Reading a minibinder interface on a bacterial Hsp90 activator homologue

The surface this binder covers combines hydrophobic side chains from the target's strands with charged and polar groups on the surrounding loops and helices. The target is a bacterial protein containing an Activator of Hsp90 ATPase homologue 1/2-like C-terminal domain, and the binder is a helical design of 92 residues. All structures and binding effects described here come from computation, not measurement.

Target sequence: MGESTTTRFIKAPRSRVYPALVDGQAIAAWLCPEGATSRLHECVPEVGGHLRMEITHAPGPDGTRLFDLVFAELRPDEAVVWRGSFVSDDPVMGSEMQLTFTLRDEADGTRITLRHEGLPETISVEDNERGSESSLNNLARLVEGGGGP

Starting binder: SSSRPLTPEEEEIFRLIFELFEKMRERGETRLANRQADRLFMRIMASPEAGLRKSEEELEAYLEELRREGDPRDREIIELAEEILRRIRAAR

The two are predicted to dock like this:
């Protein structure tokens, strides 16, 4: 099982970044790469609550993936842990993974780190890192561009 | 490199690749096809260019293997892989 770590500076305080890690509509917007679409099925932001979402990159059933994650840990303004899997009949792809988002103050903003553990070996760590970078760029744009509380 | 919307030609190329995976499933290669579909999904998510490049490499290797084995039951898969490669190369 593979592991990746991606980090990014965000020009916003942790108090603006953290809500976007637990709000289903925000997650659907920033997790979804440019050119893809998402559909939120469920987001219950409590320990044990589910995050269920689809991402579609290409036509047909193979171009869509559903994932079912549980909020394993919620530490306001500090960390969020998602645990779960892609919904798949393949035991390798359906094996449990864990995504840990950690927030630290840095300069006038936030350093966010995403650690992805349990990455199936059939998925390139390099590709996963590029996808994670894209998602964190979207997150930064979402929270940096927000004018309203 | 980053994600972006697929062009219409890229959409057709990936649709044909997923069709190839369906033919593999019909031949009993379900675990292999599912694994390749998952890998391609993640590549497209990272960048369409990575998806095309890696698909070209993998299809060339797969075609070589199928041609070497010479199983007549692979005719449709071979023809589809050849069409996909033609389109990938034309899209460069």

The binder's second helix lies across the site, with its first helix and N-terminal loop at the edges. Each round mutates the parent sequence, meaning the best binder so far.

Round 1. L6A+I44L changes Leu6, a loop residue resting on target Ala58, and Ile44, which meets target His57 from the second helix. The variant is predicted to bind more strongly than the parent sequence. Ala6 has no lasting contact, and the N-terminal loop gives up its hydrogen bonds to target Glu34. Leu44 stays on His57, while binder Asp38 gains a hydrogen bond to target Ser88 and binder Phe41 reaches target Phe67. Leucine suits helices better than isoleucine and may seat this one better, though either mutation could be responsible. Both are carried forward.

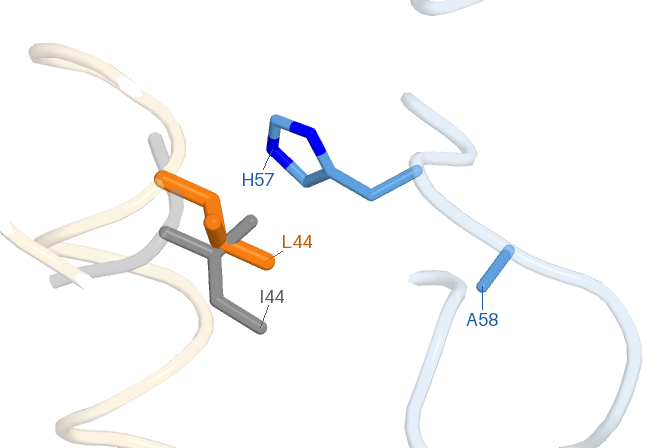
I44L beside target His57 and Ala58, with the old side chain gray, the new one orange and target residues blue. Dashes in these pictures mark polar contacts in a single prediction; a bond that most other predictions lack is treated as absent in the text.

Round 2. R4H+F21R replaces Arg4, which grazes target Glu34 from the loop, and Phe21, which grazes target Asp62 from the first helix. The binder is expected to show a large loss in affinity. No reliable bound arrangement emerges. Such light contacts explain little, but Phe21 may support the binder's own fold.

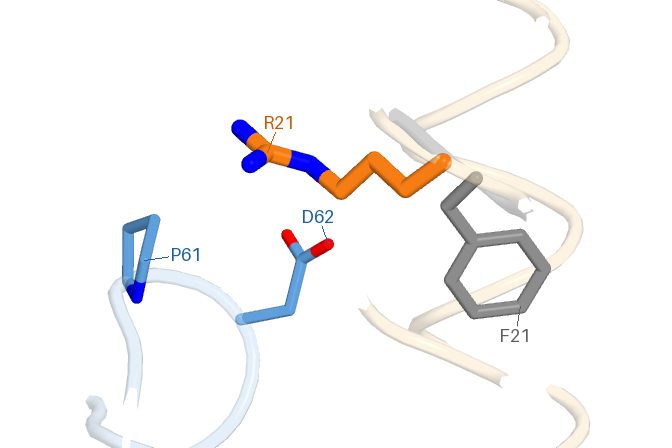
F21R, overlaid on the parent's pose, with target Pro61 and Asp62.

Round 3. N34H+L44A alters two second-helix residues: Asn34, with no stable target contact, and Leu44, against target His57. Set against the parent sequence, its modelled binding is far inferior. His34 also finds no partner, and Ala44 still touches His57. A methyl group may cover that ring too thinly, although His34 could be costly in ways the contacts do not show.

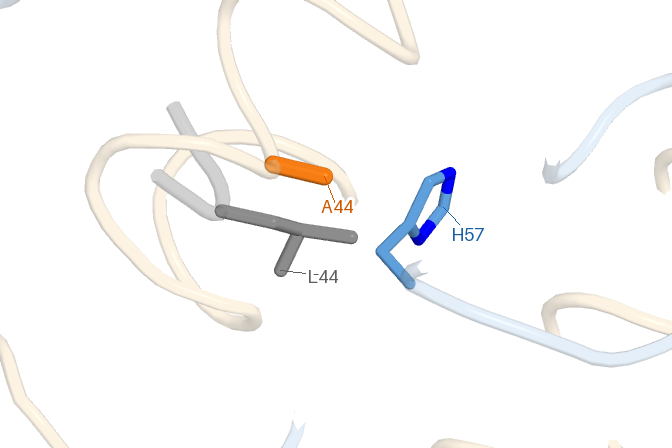
L44A next to target His57.

Round 4. D38N+M45F changes the middle of the interface. Asp38 forms a salt bridge with target Arg65, hydrogen-bonds to Ser88 and touches Met93, while Met45 lies on target Pro33 and Ile55. In the prediction, the pair appears to compromise binding severely. The complex cannot be placed with confidence. Asparagine removes the charge that pairs with Arg65, and a rigid ring may fit poorly where flexible methionine sat.

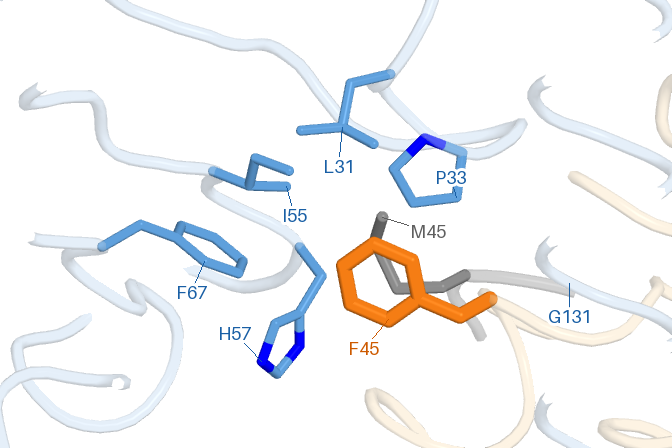
M45F among target Leu31, Pro33, Ile55, His57, Phe67 and Gly131.

Round 5. F18S+A37S replaces first-helix Phe18, which covers target Ala58, Asp62 and Gly63, and second-helix Ala37, which touches Asp62 and hydrogen-bonds through its backbone to target Arg65. The variant is a weaker predicted binder. Both serines hydrogen-bond to Asp62, and Ser37 adds a bond to Arg65. Polar groups must shed water to make such bonds, so these probably do not repay the lost aromatic packing.

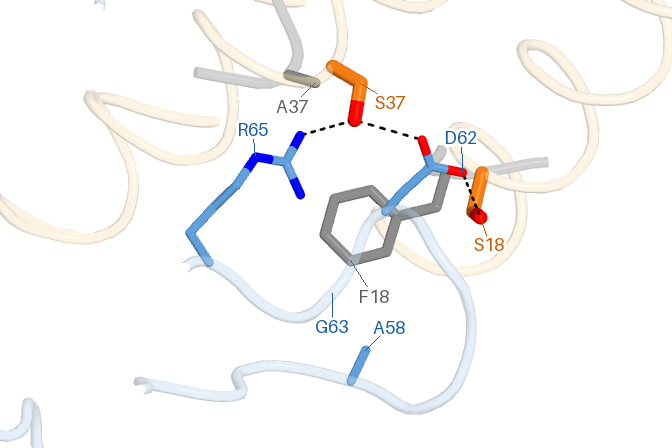
A37S and F18S with target Ala58, Asp62, Gly63 and Arg65.

Round 6. R4K+F41Y changes Arg4, at the fringe of target Glu34, and second-helix Phe41, which nestles among target Ile55, His57, Gly63, Thr64, Arg65 and Phe67. The computed affinity is roughly at parity with the parent sequence. Lys4 holds no contact. Tyr41 keeps most of the ring's neighbours, reaches target Phe86 and hydrogen-bonds to the Ile55 backbone. The pocket seems to accept a hydroxyl without clearly rewarding it, and the parent sequence stays.

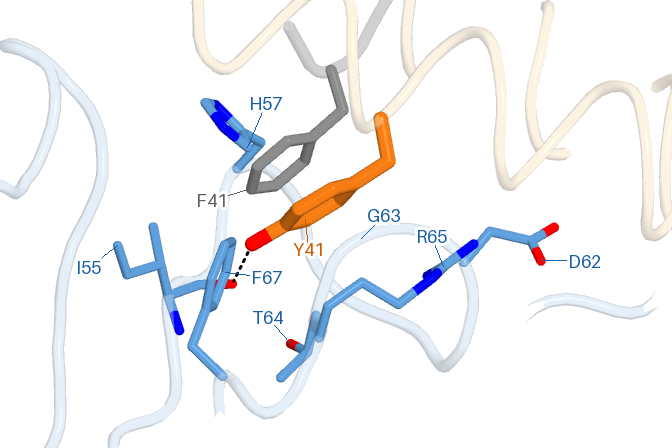
F41Y with target Ile55, His57, Asp62, Gly63, Thr64, Arg65 and Phe67.

Round 7. F41Q+L44Y alters that same Phe41 and Leu44, its neighbour on target His57. The variant's predicted binding is much poorer. Gln41 hydrogen-bonds to the backbone of target Asp62 but packs only against Gly63 and Arg65. Tyr44 remains on His57, while binder Met45 leaves target Pro33 and Ile55. Losing the ring at 41 plausibly loosens the whole hydrophobic cluster.

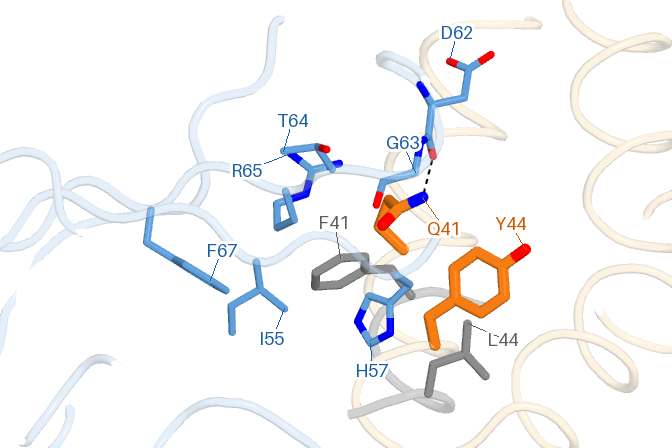
F41Q and L44Y with target Ile55, His57, Asp62, Gly63, Thr64, Arg65 and Phe67.

Round 8. F21K+A37R replaces Phe21, lightly touching target Asp62, and Ala37, close against target Asp62 and Arg65. The modelling suggests that this badly undermines binding. It yields no dependable complex. Positive charges might seem to suit Asp62, but Arg37 would bring bulk and like charge near Arg65, and Lys21 may disturb the binder's own packing.

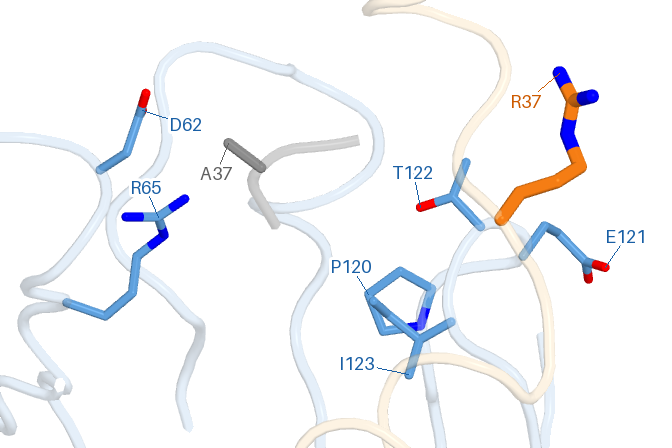
A37R, overlaid on the parent's pose, with target Asp62, Arg65, Pro120, Glu121, Thr122 and Ile123.

Round 9. D38E+M42I changes Asp38, the partner of target Arg65 and Ser88, and second-helix Met42, which rests on target Phe86 and Ile123. The variant is predicted to be a far weaker binder. Its position on the target is uncertain. Glutamate keeps the charge but extends it, and isoleucine stays hydrophobic but branches near the backbone, so exact shape probably matters at one or both sites.

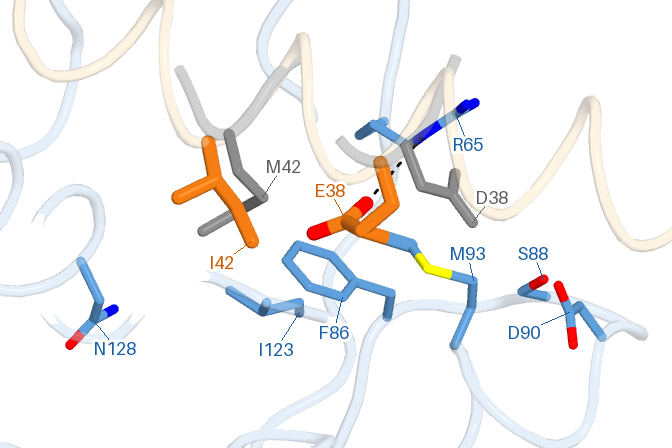
D38E and M42I with target Arg65, Phe86, Ser88, Asp90, Met93, Ile123 and Asn128.

Round 10. R25G+A37V replaces first-helix Arg25, which forms a salt bridge with target Asp62, and Ala37, which packs against that aspartate. A steep drop in affinity is expected. No convincing binding mode is found. Glycine removes the salt bridge and tends to destabilize helices, while valine may crowd the close approach at 37.

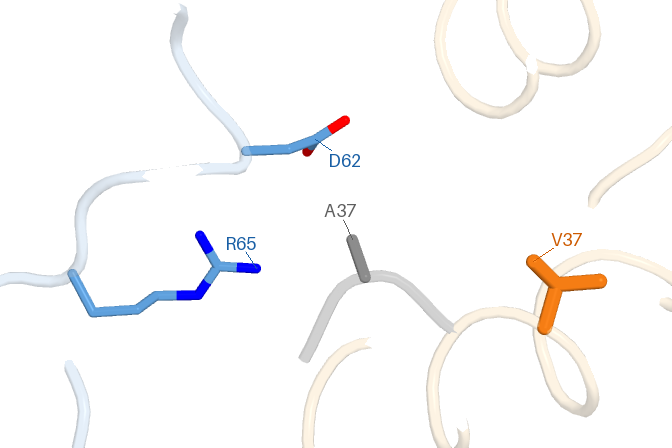
A37V, overlaid on the parent's pose, with target Asp62 and Arg65.

Round 11. F21L+L44I changes Phe21, at the edge of target Asp62, and returns Leu44, on target His57, to isoleucine. Compared with the parent sequence, the computed binding is inferior. Both new residues keep those contacts, but the backbone bond from binder Ala37 to target Arg65 disappears. The result fits a preference for leucine at 44, though the smaller residue at 21 could equally explain it.

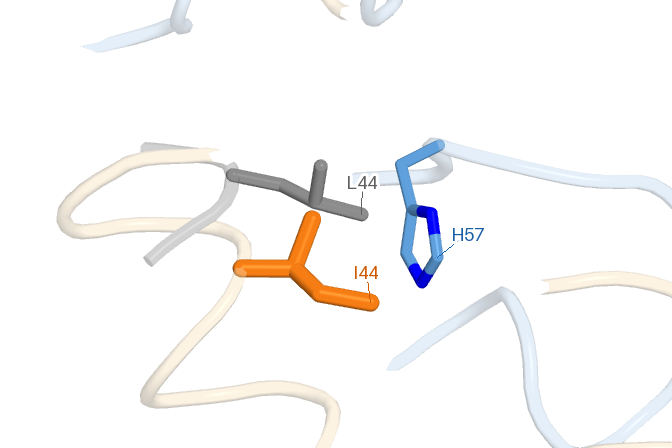
L44I against target His57.

Round 12. S2E+A37I alters Ser2, a loop residue without a regular target partner, and Ala37, beside target Asp62 and Arg65. These mutations appear to reduce predicted binding. Glu2 remains unengaged. Ile37 touches Asp62 but loses the backbone bond to Arg65, and binder Phe41 leaves target Gly63. A branched side chain may push the helix off this loop.

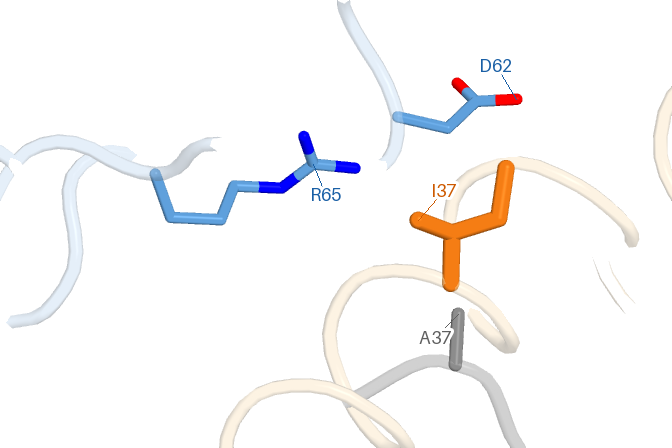
A37I beside target Asp62 and Arg65.

Round 13. F18Y+A46S changes Phe18, over target Ala58, Asp62 and Gly63, and second-helix Ala46, which touches target Arg130. The variant is modelled as a stronger binder than the parent sequence. Tyr18 keeps a ring on Ala58 and Asp62, and Ser46 packs against target Asp127 and hydrogen-bonds to its backbone. Adding hydroxyls with little change in shape may suit these polar edges. The backbone bond from binder Ala37 to target Arg65 is lost, so it seems dispensable. Both mutations are carried forward.

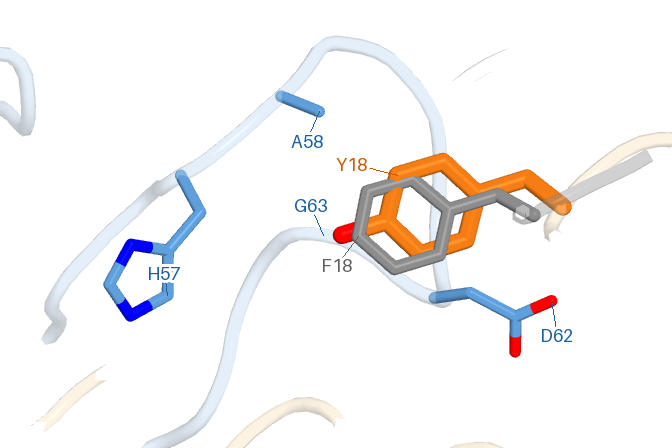
F18Y with target His57, Ala58, Asp62 and Gly63.

Round 14. L44Y+S46T replaces Leu44, on target His57, and Ser46, bonded to the target Asp127 backbone. The binder is expected to roughly match the parent sequence in affinity. Tyr44 spans target Pro33 and His57, and binder Tyr18 gains a hydrogen bond to His57. Thr46 touches Asp127 without the hydrogen bond. Gains and losses may cancel, and the parent sequence is kept. This tolerance of Tyr44 points to Gln41 as the likelier problem in round 7.

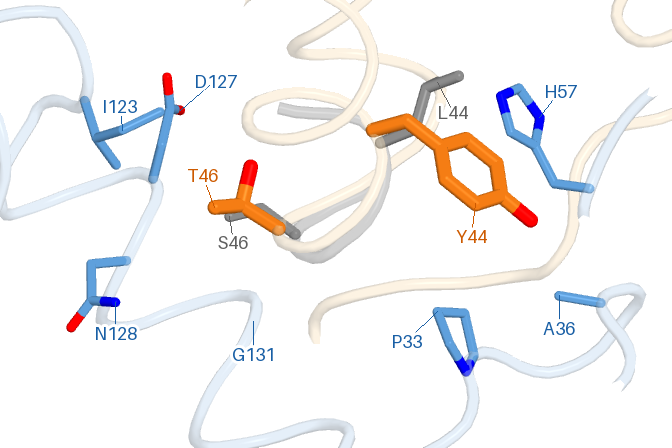
S46T and L44Y with target Pro33, Ala36, His57, Ile123, Asp127, Asn128 and Gly131.

Round 15. Y18F+F41L changes Tyr18, on target Ala58 and Asp62, and Phe41, in the pocket reaching target Ile55 and Phe67. The variant's predicted binding falls below that of the parent sequence. Phe18 keeps the same partners, but Leu41 no longer reaches Ile55, Thr64 or Phe67. Leucine seems too small for the pocket, although the missing hydroxyl at 18 may contribute.

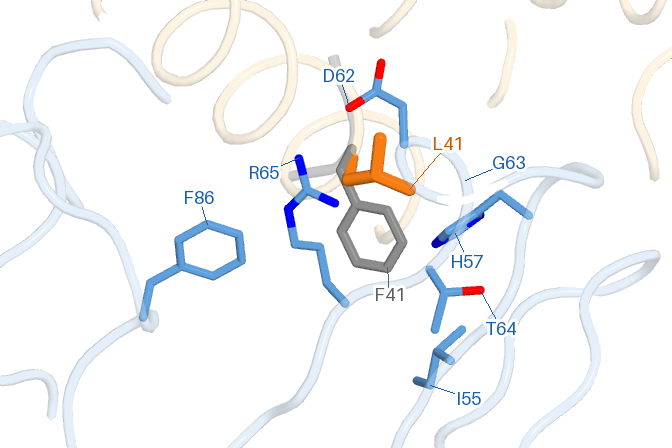
F41L with target Ile55, His57, Asp62, Gly63, Thr64, Arg65 and Phe86.

Round 16. F21T+R25G alters two first-helix residues facing target Asp62: Phe21, which brushes it, and Arg25, which pairs with its charge. By the calculation, this appears to damage binding heavily. No trustworthy placement results. As in round 10, the salt bridge partner is gone, and both new residues may weaken the helix.

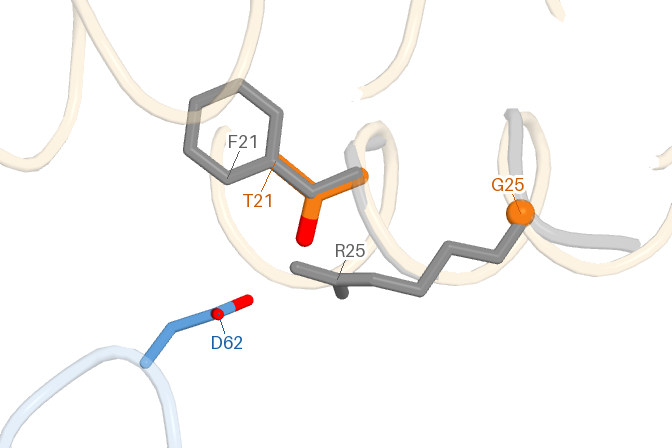
F21T and R25G, overlaid on the parent's pose, with target Asp62.

Round 17. S3K+R35K replaces loop residue Ser3, whose backbone hydrogen-bonds to target Ser134, and second-helix Arg35, which only skims target Asp90. The variant is a much weaker predicted binder. Lys3 packs on target Pro33 and Ser134 without the hydrogen bond, and Lys35 still skims Asp90. The loop may lose an anchor, but the contacts hardly account for so large a change.

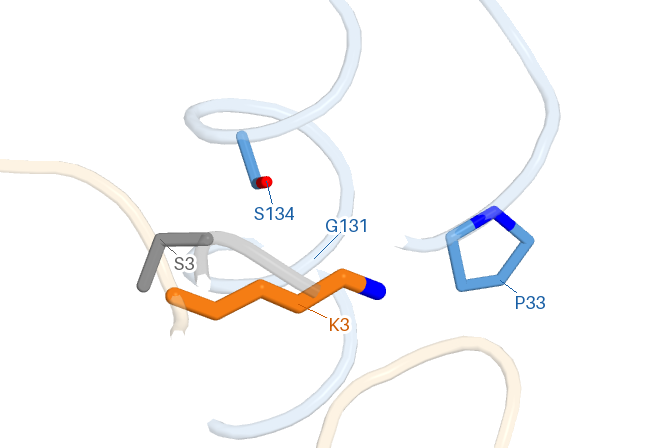
S3K with target Pro33, Gly131 and Ser134.

Round 18. M45F+S46A changes Met45, against target Pro33, Ile55 and Phe67, and Ser46, bonded to target Asp127. The binder is predicted to suffer a large loss in affinity. Phe45 keeps methionine's partners and adds target Leu31, while Ala46 only brushes target Asp127 and Gly131. Earlier parent sequences tolerated Ala46, and round 4 also contained Phe45, so a poorly fitting ring is the likelier cause despite its extra contact.

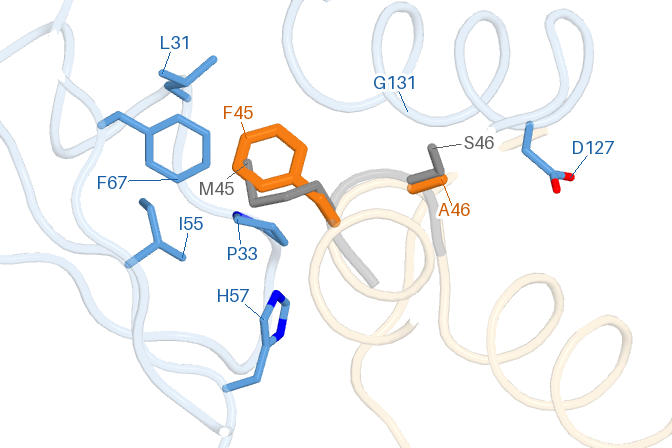
M45F and S46A with target Leu31, Pro33, Ile55, His57, Phe67, Asp127 and Gly131.

The best design overall comes from round 13 and carries L6A+F18Y+I44L+A46S. It is predicted to bind far better than the starting binder, with a confidently modelled interface.

Final binder: SSSRPATPEEEEIFRLIYELFEKMRERGETRLANRQADRLFMRLMSSPEAGLRKSEEELEAYLEELRREGDPRDREIIELAEEILRRIRAAR

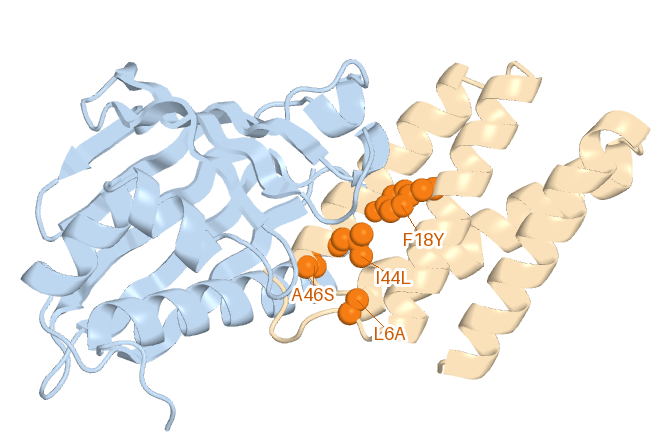
The whole final complex, with the target pale blue, the binder pale orange and side chains that differ from the start as orange spheres.

Because every round pairs two mutations, preferences at single positions remain inferences. The predictions favor a hydrophobic centre on the binder's second helix: phenylalanine or tyrosine at 41 over target Ile55 and Phe67, methionines at 42 and 45, and leucine or tyrosine at 44 against target His57. Around it, they favor Asp38 facing target Arg65 and Ser88, Arg25 facing target Asp62, a small alanine at 37, and a ring at 18 over target Ala58. The best design has serine at 46 against target Asp127 and keeps Ser3 beside target Ser134.

The predictions argue against a ring at 45, a non-aromatic residue at 41, anything larger than alanine at 37, and trading packing for extra hydrogen bonds. They also advise caution with conservative swaps at 38 and 42, and with replacing Phe21 or Arg35, however lightly those two touch the target.